The binder, a nanobody, covers a surface of helices and adjoining loops on adenosylcobinamide kinase from Bacillota. A cysteine and an isoleucine on one helix, together with a proline in the following loop, form a nonpolar patch bordered by acidic residues and lysines.

Target sequence: MEMIIGGAYQGKTEYARKQYPQLRWSDGGSVTEEELMNAQGVTGFQQYIRSELENGKDVSDLAEKIICKNPDIVLVSQEVGYGVVPVDAFDRKYREAVGRVCTKLAAYSHKVTRVICGIGTVIKDD

Starting binder sequence: DVQLVESGGGLVQPGGSLRLSCAASGFTSSLLSMGWFRQAPGKEREFIGAIALPLGIVYYEVSEKGRFTISRDNSKNTLYLQMNSLRPEDTAVYYCAAKESGRGGLPYQYWGQGTLVTVSS

The predicted pose of the binder on its target:
Amino acid sequence: MEMIIGGAYQGKTEYARKQYPQLRWSDGGSVTEEELMNAQGVTGFQQYIRSELENGKDVSDLAEKIICKNPDIVLVSQEVGYGVVPVDAFDRKYREAVGRVCTKLAAYSHKVTRVICGIGTVIKDD
Amino acid sequence: DVQLVESGGGLVQPGGSLRLSCAASGFTSSLLSMGWFRQAPGKEREFIGAIALPLGIVYYEVSEKGRFTISRDNSKNTLYLQMNSLRPEDTAVYYCAAKESGRGGLPYQYWGQGTLVTVSS
């Protein structure tokens, strides 16, 4: 598993597509769970988590499910834990869920790259 | 490259217990995940759960939580399925499966031939 992370508008999706030009990329905002478990690469992974929570679904086991069913996936995810704490209860739940899921995925991943202003820095390489 | 052989199936009474084994052989160092599936007569194959290698992270999909336990013996490359409080609905052929390194496509590439579990009085 590999993760490419960064803040909004940092160019992480473009970076990921350049690193893996032959990879089939799916949009996390539109994939089904079945598509996620069979995908090569997923952009906007935080949007998949948002969609699941909006539909009242539990994501507490999502990291383990991905690790067990699709351990080779490349995930591009927005970092959603920095800055001002949201006042909206759903946005706090969303922020916490992305943090918990992505922390488990990053711990499993052999490589994690952080993208800032289009520049990738490898922060984990096992 | 990888061969999977299930064992431990048989006839058991309702409420009984059974432990299935899956011996993995060949080039097993490339395996990322191993899992258990079952197929009852006339039904589609059902995912039970899996273990991620080498860390041993387990995921269960079967709603019968607490009855089934997936474990592994690293020294023997053996995957286990412990089944407790068995019911007639658990009657099926149980399959071991494994996924190796490779992005996208089928979730599991290697399959055993299956072991029959019959739960009947």
């Amino acid at each position: 598993m590999e993760m490419i992370i960064g803040g909004a508008y940092q160019g992480k999706t473009e970076y990921a597509r350049k690193q893996y030009p032959q990879l089939r990329w799916s949009d996390g905002g539109s994939v089904t769970e079945e598509e996620l478990m069979n995908a090569q690469g997923v952009t906007g992974f935080q949007q998949y988590i948002r969609s699941e929570l909006e539909n009242g679904k539990d994501v507490s086991d999502l990291a383990e499910k991905i690790i067990c069913k699709n351990p080779d996936i490349v995930l591009v995810s927005q970092e959603v834990g920095y800055g001002v704490v949201p006042v909206d209860a759903f946005d706090r739940k969303y922020r916490e869920a992305v943090g918990r899921v992505c922390t488990k995925l990053a711990a499993y991943s052999h490589k994690v790259t952080r993208v800032i202003c289009g520049i990738g820095t490898v922060i984990k390489d096992d | 490259d990888v061969q999977l052989v299930e064992s431990g199936g048989g006839l058991v009474q309702p409420g009984g217990s059974l432990r299935l084994s899956c011996a993995a052989s060949g080039f097993t160092s490339s395996l990322l995940s191993m899992g258990w599936f079952r197929q009852a007569p006339g039904k589609e194959r059902e995912f039970i759960g899996a273990i991620a290698l080498p860390l041993g992270i387990v995921y269960y999909e079967v709603s019968e939580k607490g009855r089934f336990t997936i474990s592994r013996d690293n020294s023997k490359n053996t995957l286990y399925l412990q089944m407790n409080s068995l019911r007639p609905e658990d009657t099926a052929v149980y399959y071991c499966a494994a996924k190796e390194s490779g992005r996208g496509g089928l979730p599991y590439q290697y399959w055993g031939q299956g072991t029959l579990v019959t739960v009947s009085s």

All structures and outcomes described here are computed predictions, and binding has not been measured. Residues are numbered sequentially along each chain, without an antibody numbering scheme.

In the starting design, binder Ala50, Ala52 and Tyr59 of CDR2 surround target Cys68, whose backbone forms hydrogen bonds with binder Ser33 in CDR1 and binder Tyr108 in CDR3. Binder Leu32 and Lys99 lie against target Pro71, and framework Glu61 forms a salt bridge with target Lys65. The target has its own Tyr108, which meets binder Leu55. All edits are to the binder.

The first variant carries Gly104Phe in CDR3, which is predicted to be tolerated. The glycine only grazes target Asn38 and Gln40, whereas the phenyl ring rests against target Ala39, Gln40 and Asp72. This largely polar surface may offer little reward for an aromatic group, and the starting design is retained.

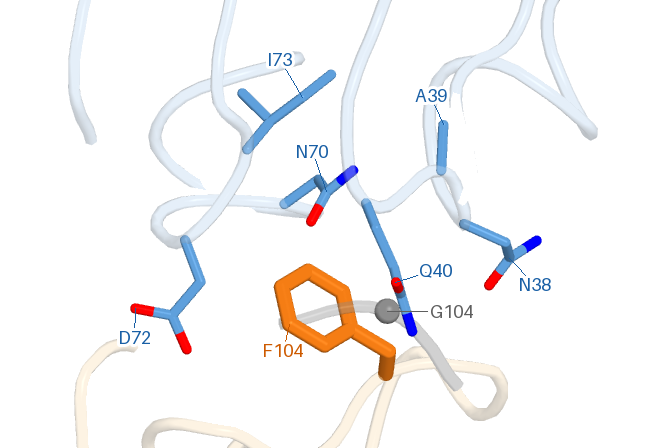
Gly104Phe near target Ala39, Gln40 and Asp72, with the old side chain in gray, the new one in orange and target residues in blue. Each close-up shows one of several predicted models, with close polar atoms joined by dashes; the text goes by what most predictions agree on, which may be fewer bonds.

With Lys99Ile, also in CDR3, the modelled interaction gets stronger. The lysine contacts target Pro71, and the isoleucine keeps that contact while adding target Lys69. A branched hydrocarbon plausibly suits the proline ring and the aliphatic stem of the target lysine, and removing a positive charge near that lysine may also help. This variant becomes the best design so far.

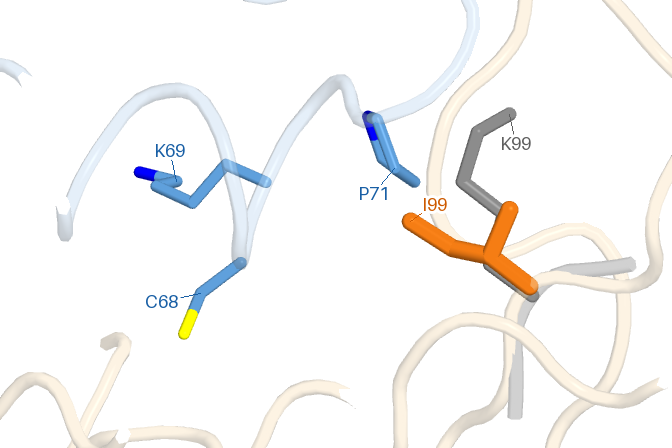
Lys99Ile beside target Cys68, Lys69 and Pro71.

Combining Leu32Val, Tyr59Phe, Ser101Gly and Gly102Ser across the three CDRs is predicted to be damaging. The edited positions keep their partners: Val32 meets target Pro71, Phe59 covers the same helical face, Gly101 skims target Asp72, and Ser102 preserves a backbone hydrogen bond to that aspartate. Elsewhere, binder Ser33 loses its packing against target Cys68. That loss may contribute, but the contacts single out no edit, and the set is dropped.

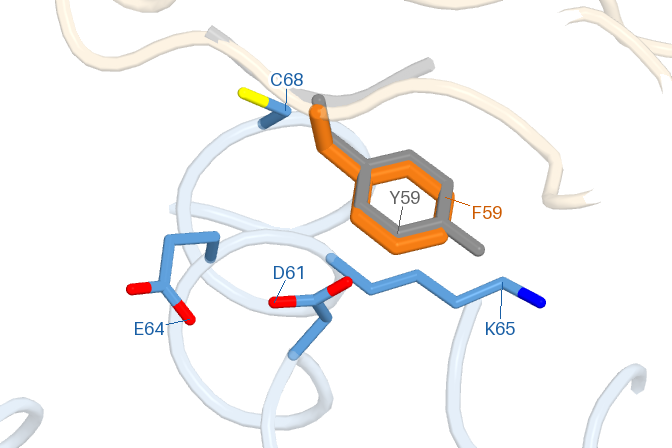
Tyr59Phe with target Asp61, Glu64, Lys65 and Cys68.

The next variant joins Ala52Val and Tyr59Trp in CDR2 with Pro107Gly and Tyr108Phe in CDR3, and the modelled interaction gets much weaker. Val52 reaches target Tyr108 and Trp59 gains a hydrogen bond to target Asp61. However, Phe108 lacks the hydroxyl to bond with the backbone of target Cys68, and Gly107 loosens the contact with target Asn38. Binder Ser33 and Ala50 also lose their packing against target Cys68, as does binder Ile57 against target Ile67. The larger CDR2 residues and the missing hydroxyl may together disturb the central fit.

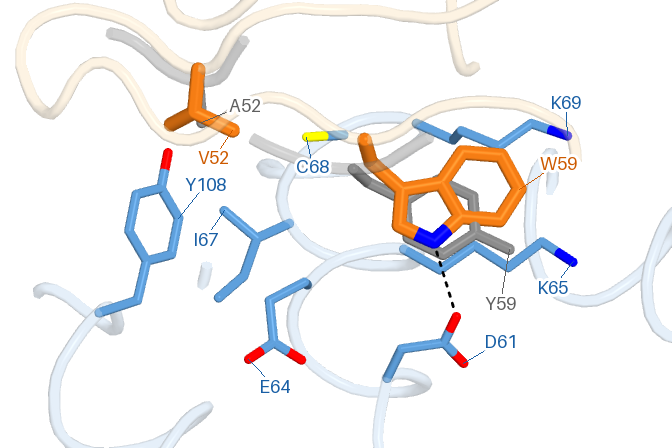
Tyr59Trp and Ala52Val with target Asp61, Ile67, Cys68 and Tyr108.

Ser33Tyr, Ala50Leu, Ser101Glu and Gly104Glu together are predicted to be severely damaging. The binder can no longer be placed reliably, so its new contacts are unknown. The small Ser33 and Ala50 of the binder sit directly against target Cys68, where bulky replacements may not fit. Both glutamates replace residues near target Asp72 and could be repelled by it.

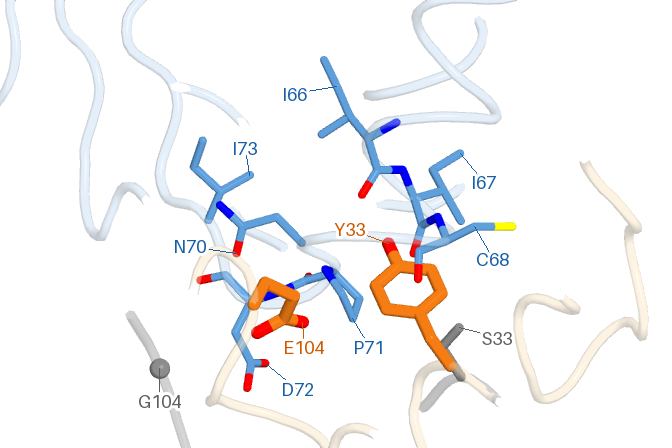
Ser33Tyr and Gly104Glu laid onto the earlier design's pose, near target Ile67, Cys68, Pro71 and Asp72.

Gly104Pro in CDR3 leaves the modelled interaction essentially unchanged. The proline settles against target Asp72, which the glycine only brushes, and binder Glu61 is no longer close to the like charge of target Glu33. Neither difference yields a clear benefit, and the edit is set aside.

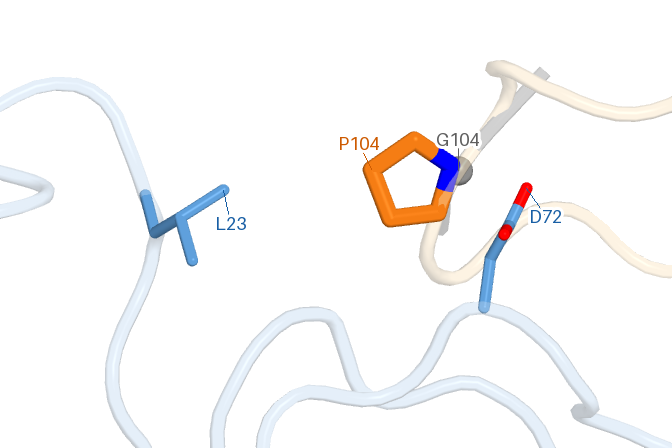
Gly104Pro with target Leu23 and Asp72.

A variant bearing Leu32Phe, Ser33Met, Tyr59Arg and Gly102Ser has a much weaker modelled interaction, with no dependable binding geometry. The CDR1 edits enlarge side chains that already touch target Pro71 and Cys68, while Arg59 replaces an aromatic ring with a flexible cation near target Lys65. Crowding and loss of the ring are both plausible causes, but this variant cannot separate them.

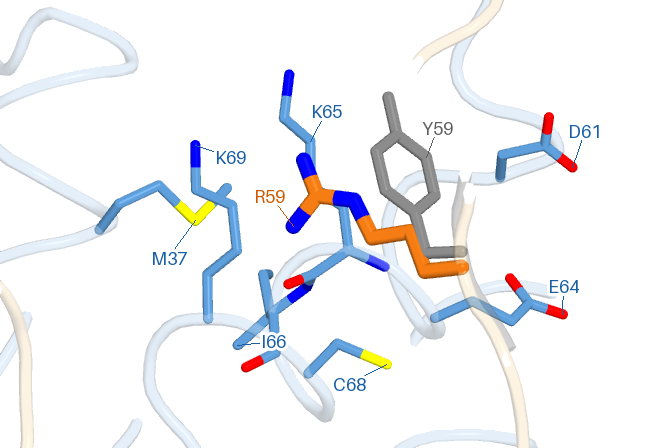
Tyr59Arg superimposed on the earlier design's pose, with target Asp61, Glu64, Lys65 and Cys68.

Ile99Val shortens the CDR3 side chain by one carbon and is predicted to be damaging. Valine still touches target Pro71 but no longer reaches target Lys69. Since both side chains are uncharged and branched, the advantage of isoleucine probably depends on spanning both target residues. Ile99 stays in the binder.

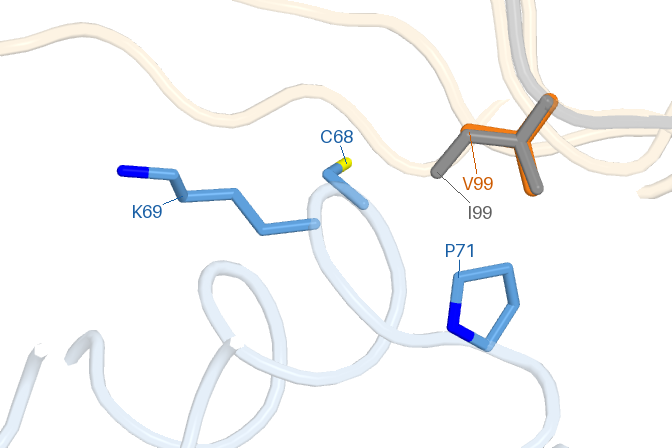
Ile99Val beside target Cys68, Lys69 and Pro71.

When Val58Thr, Ile99Ser, Gly104Phe and Pro107Gly are introduced together, the modelled interaction weakens. Thr58 remains as marginal a contact as the valine, Ser99 keeps only a faint touch on target Pro71, and Gly107 has little hold on target Asn38. Phe104 now meets target Leu23, and the backbone of binder Arg103 bonds to target Asp72, but these gains do not compensate. Lost packing at binder position 99 is a likely contributor, given the effect of valine there.

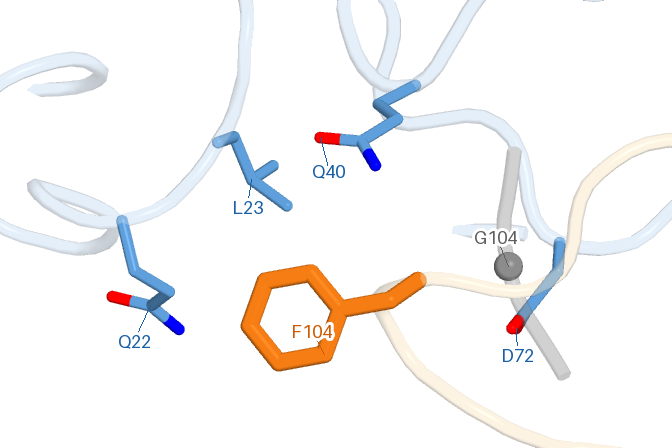
Gly104Phe with target Gln22, Leu23, Gln40 and Asp72.

On its own, Tyr59Thr in CDR2 is predicted to be damaging. The tyrosine lies across target Asp61, Glu64, Lys65 and Cys68, whereas threonine reaches only the last two. Binder Ala50 also loses contact with target Cys68, and the salt bridge from binder Glu61 to target Lys65 disappears. The broad tyrosine side chain thus appears both to cover the helix and to support neighbouring contacts.

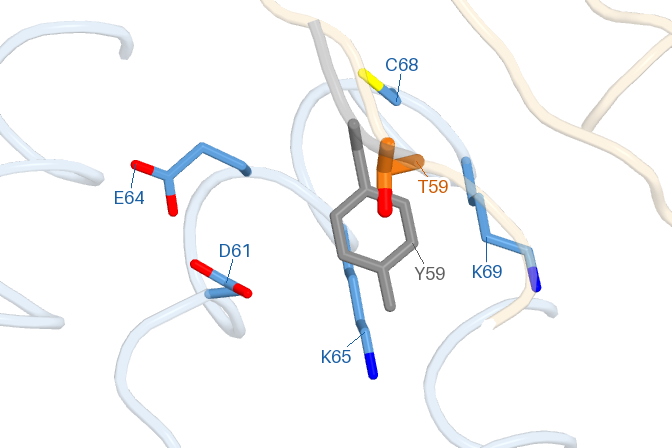
Tyr59Thr facing target Asp61, Glu64, Lys65 and Cys68.

Gly104Arg in CDR3 is predicted to be tolerated, without a clear gain. In place of the glycine's glancing contacts, the arginine lies along target Leu23, Gln40, Asp72 and Val74 and forms a hydrogen bond with the aspartate's backbone. Binder Pro107 meanwhile loses its packing against target Asn38. The contacts do not explain why so much added surface brings no benefit, and the edit is not kept.

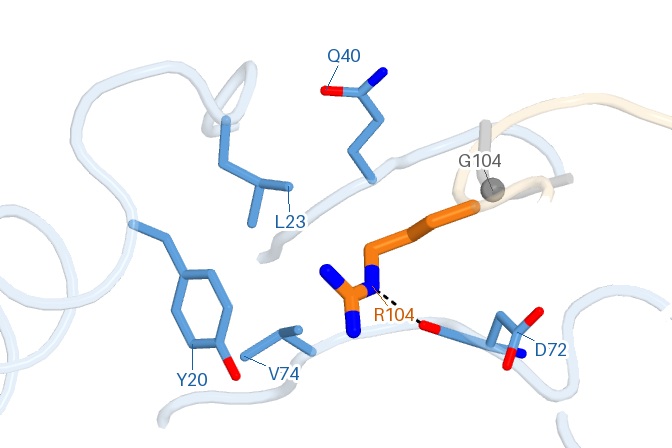
Gly104Arg among target Leu23, Gln40, Asp72 and Val74.

Tested alone, Pro107Gly makes little difference to the modelled interaction and is not adopted. The proline's contact with target Asn38 dwindles to a light touch, so this piece of CDR3 packing seems dispensable. The edit by itself is therefore unlikely to account for the losses in the earlier combinations that contain it.

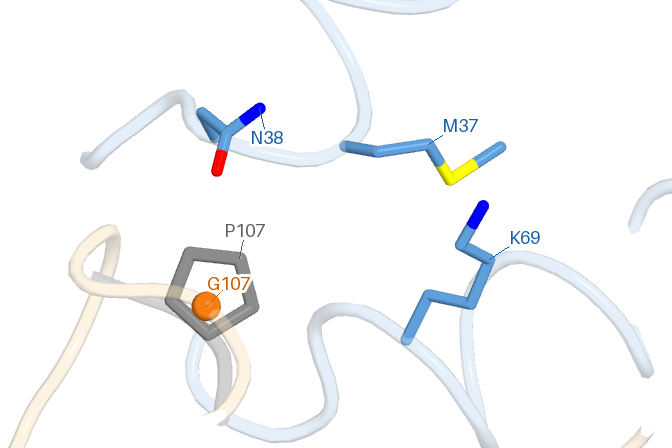
Pro107Gly near target Met37, Asn38 and Lys69.

Ile57Leu, Val58Glu and Tyr59Glu in CDR2, combined with Tyr108Asp in CDR3, are predicted to be highly damaging. No trustworthy arrangement of the complex emerges. The edits remove both binder tyrosines that engage target Cys68, and the new glutamates would lie near the acidic stretch formed by target Asp61 and Glu64. Lost packing and charge repulsion could each contribute.

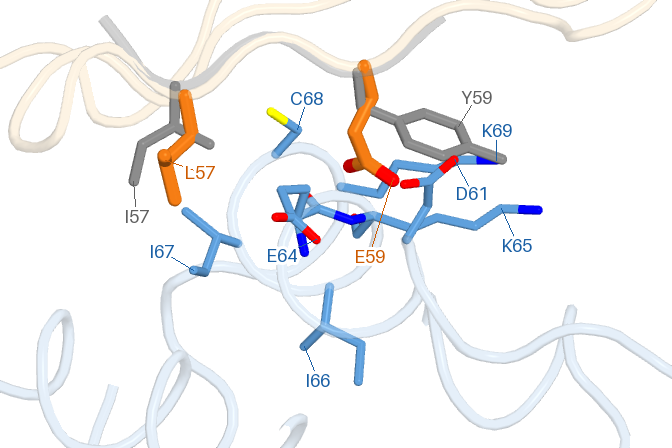
Tyr59Glu and Ile57Leu laid onto the earlier design's pose, with target Asp61, Glu64, Ile67 and Cys68.

With Val58Ile in CDR2, the modelled interaction stays about the same. Either side chain only skirts target Glu64 and Cys68, so the extra carbon apparently finds little to engage. The backbone hydrogen bond from binder Gly102 to target Asp72 is lost without evident cost. The best design so far still carries Lys99Ile alone.

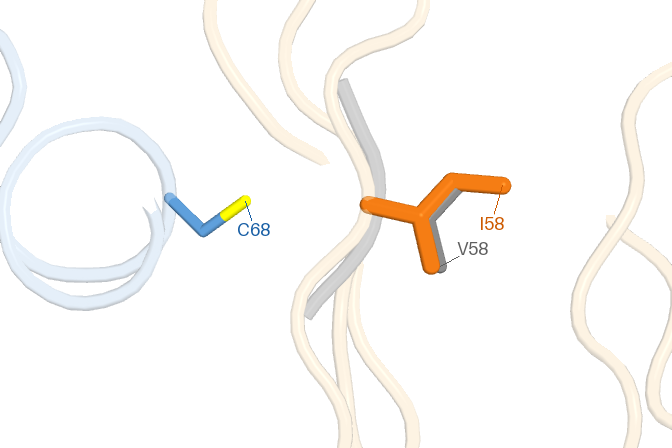
Val58Ile with target Cys68.

Pro54Lys, in the same loop, is predicted to be advantageous. The proline has no consistent partner, but the lysine rests against target Tyr108, donates a hydrogen bond to its backbone and forms a salt bridge with target Asp126. Binder Leu55 also comes against that tyrosine. A long side chain with a positive tip seems well matched to an aromatic surface beside a carboxylate, and the edit is carried forward.

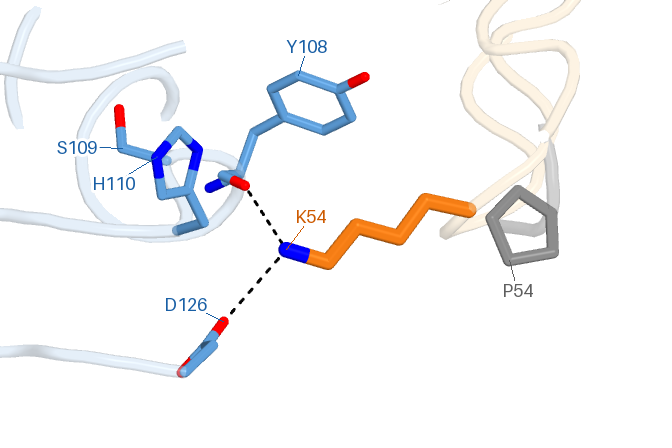
Pro54Lys with target Tyr108, Ser109, His110 and Asp126.

On this background, Leu106Glu in CDR3 is predicted to be tolerated. The leucine makes no lasting contact with the target, while the glutamate leans against target Asn38. It gains no salt bridge or hydrogen bond, which may be why the effect is negligible, and the best design so far is unchanged.

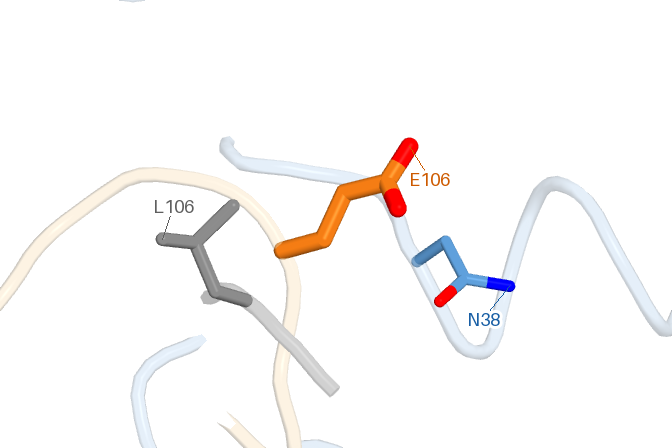
Leu106Glu beside target Asn38.

Ser33Thr in CDR1 is next combined with Gly104Pro, Leu106Glu and Pro107Gly in CDR3, and the modelled interaction gets stronger. Thr33 stays against target Cys68, but its hydrogen bond moves from that residue's backbone to the backbone of target Ile67. Pro104 meets target Gln40 and Asp72, while Glu106 and Gly107 have no steady partners. Binder Gly105 gains a main-chain hydrogen bond with the backbone of target Ala39, and binder Ile57 replaces Leu55 against target Tyr108. Packing is lost between binder Ala52 and target Ile67, and between binder Tyr108 and target Lys69.

Each of these CDR3 edits is neutral when tested singly. The gain may therefore come from the threonine, from a loop reshaped by the relocated proline and glycine, or from both. All four edits are kept.

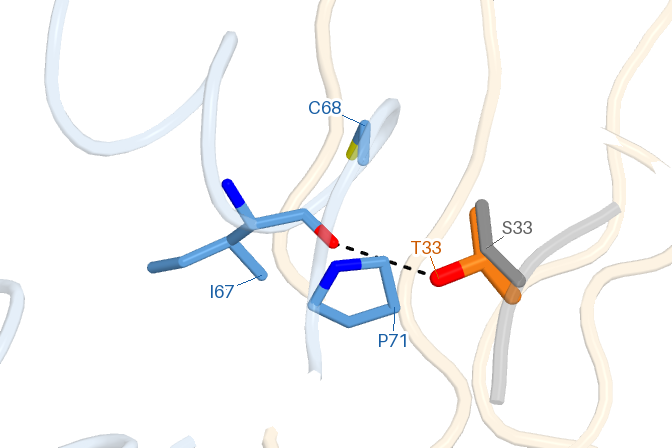
Ser33Thr with target Ile67, Cys68 and Pro71.

With Tyr59Asn, Ser101Lys, Gly102Lys and Gly105Gln, the modelled interaction becomes far weaker, and the binder's position is uncertain. Asn59 removes the ring that covers the target helix. The replaced glycines use their backbones to bond with the target, Gly102 with target Asp72 and Gly105 with target Ala39 and Asn70, and long side chains may disfavor that loop shape. Any attraction between the new lysines and target Asp72 is evidently insufficient, and the variant is discarded.

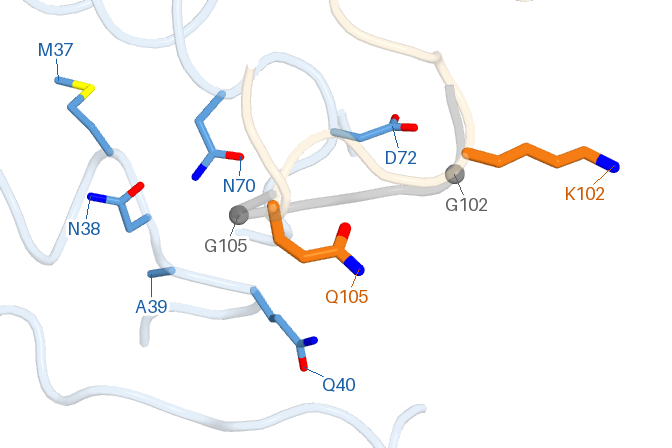
Gly105Gln and Gly102Lys superimposed on the earlier design's pose, near target Ala39, Asn70 and Asp72.

The best design overall carries Ser33Thr, Pro54Lys, Lys99Ile, Gly104Pro, Leu106Glu and Pro107Gly. Its modelled interaction is much stronger than that of the starting design, and its interface is predicted with confidence.

Final binder sequence: DVQLVESGGGLVQPGGSLRLSCAASGFTSSLLTMGWFRQAPGKEREFIGAIALKLGIVYYEVSEKGRFTISRDNSKNTLYLQMNSLRPEDTAVYYCAAIESGRPGEGYQYWGQGTLVTVSS

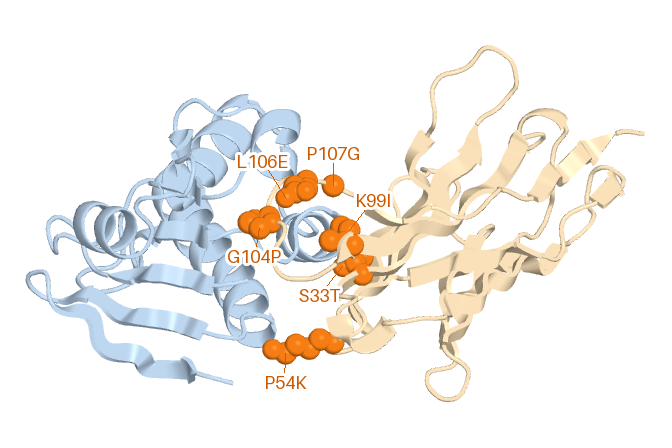
The final complex, with the target in pale blue, the binder in pale orange and side chains that differ from the start as orange spheres.

Against this target, the predictions favor a close fit around target Ile67 and Cys68. The binder supplies it with small residues at positions 33 and 50, a tyrosine at 59 that spans the helix, and a tyrosine at 108 that bonds to the target backbone, although of these only position 59 is tested alone. Single edits also support isoleucine at binder position 99, long enough to bridge target Lys69 and Pro71, and lysine at binder position 54, reaching target Tyr108 and Asp126. In the best design, CDR3 glycines 102 and 105 add backbone hydrogen bonds to the target loops, whereas the single edits at binder positions 58, 104, 106 and 107 change little, even where they add contacts.

The predictions disfavor shortening the side chain at binder position 59 or 99. On the less direct evidence of combined edits, they also argue against adding bulk around target Cys68, placing acidic residues opposite target Asp61, Glu64 or Asp72, and putting long side chains on the CDR3 glycines that bond to the target.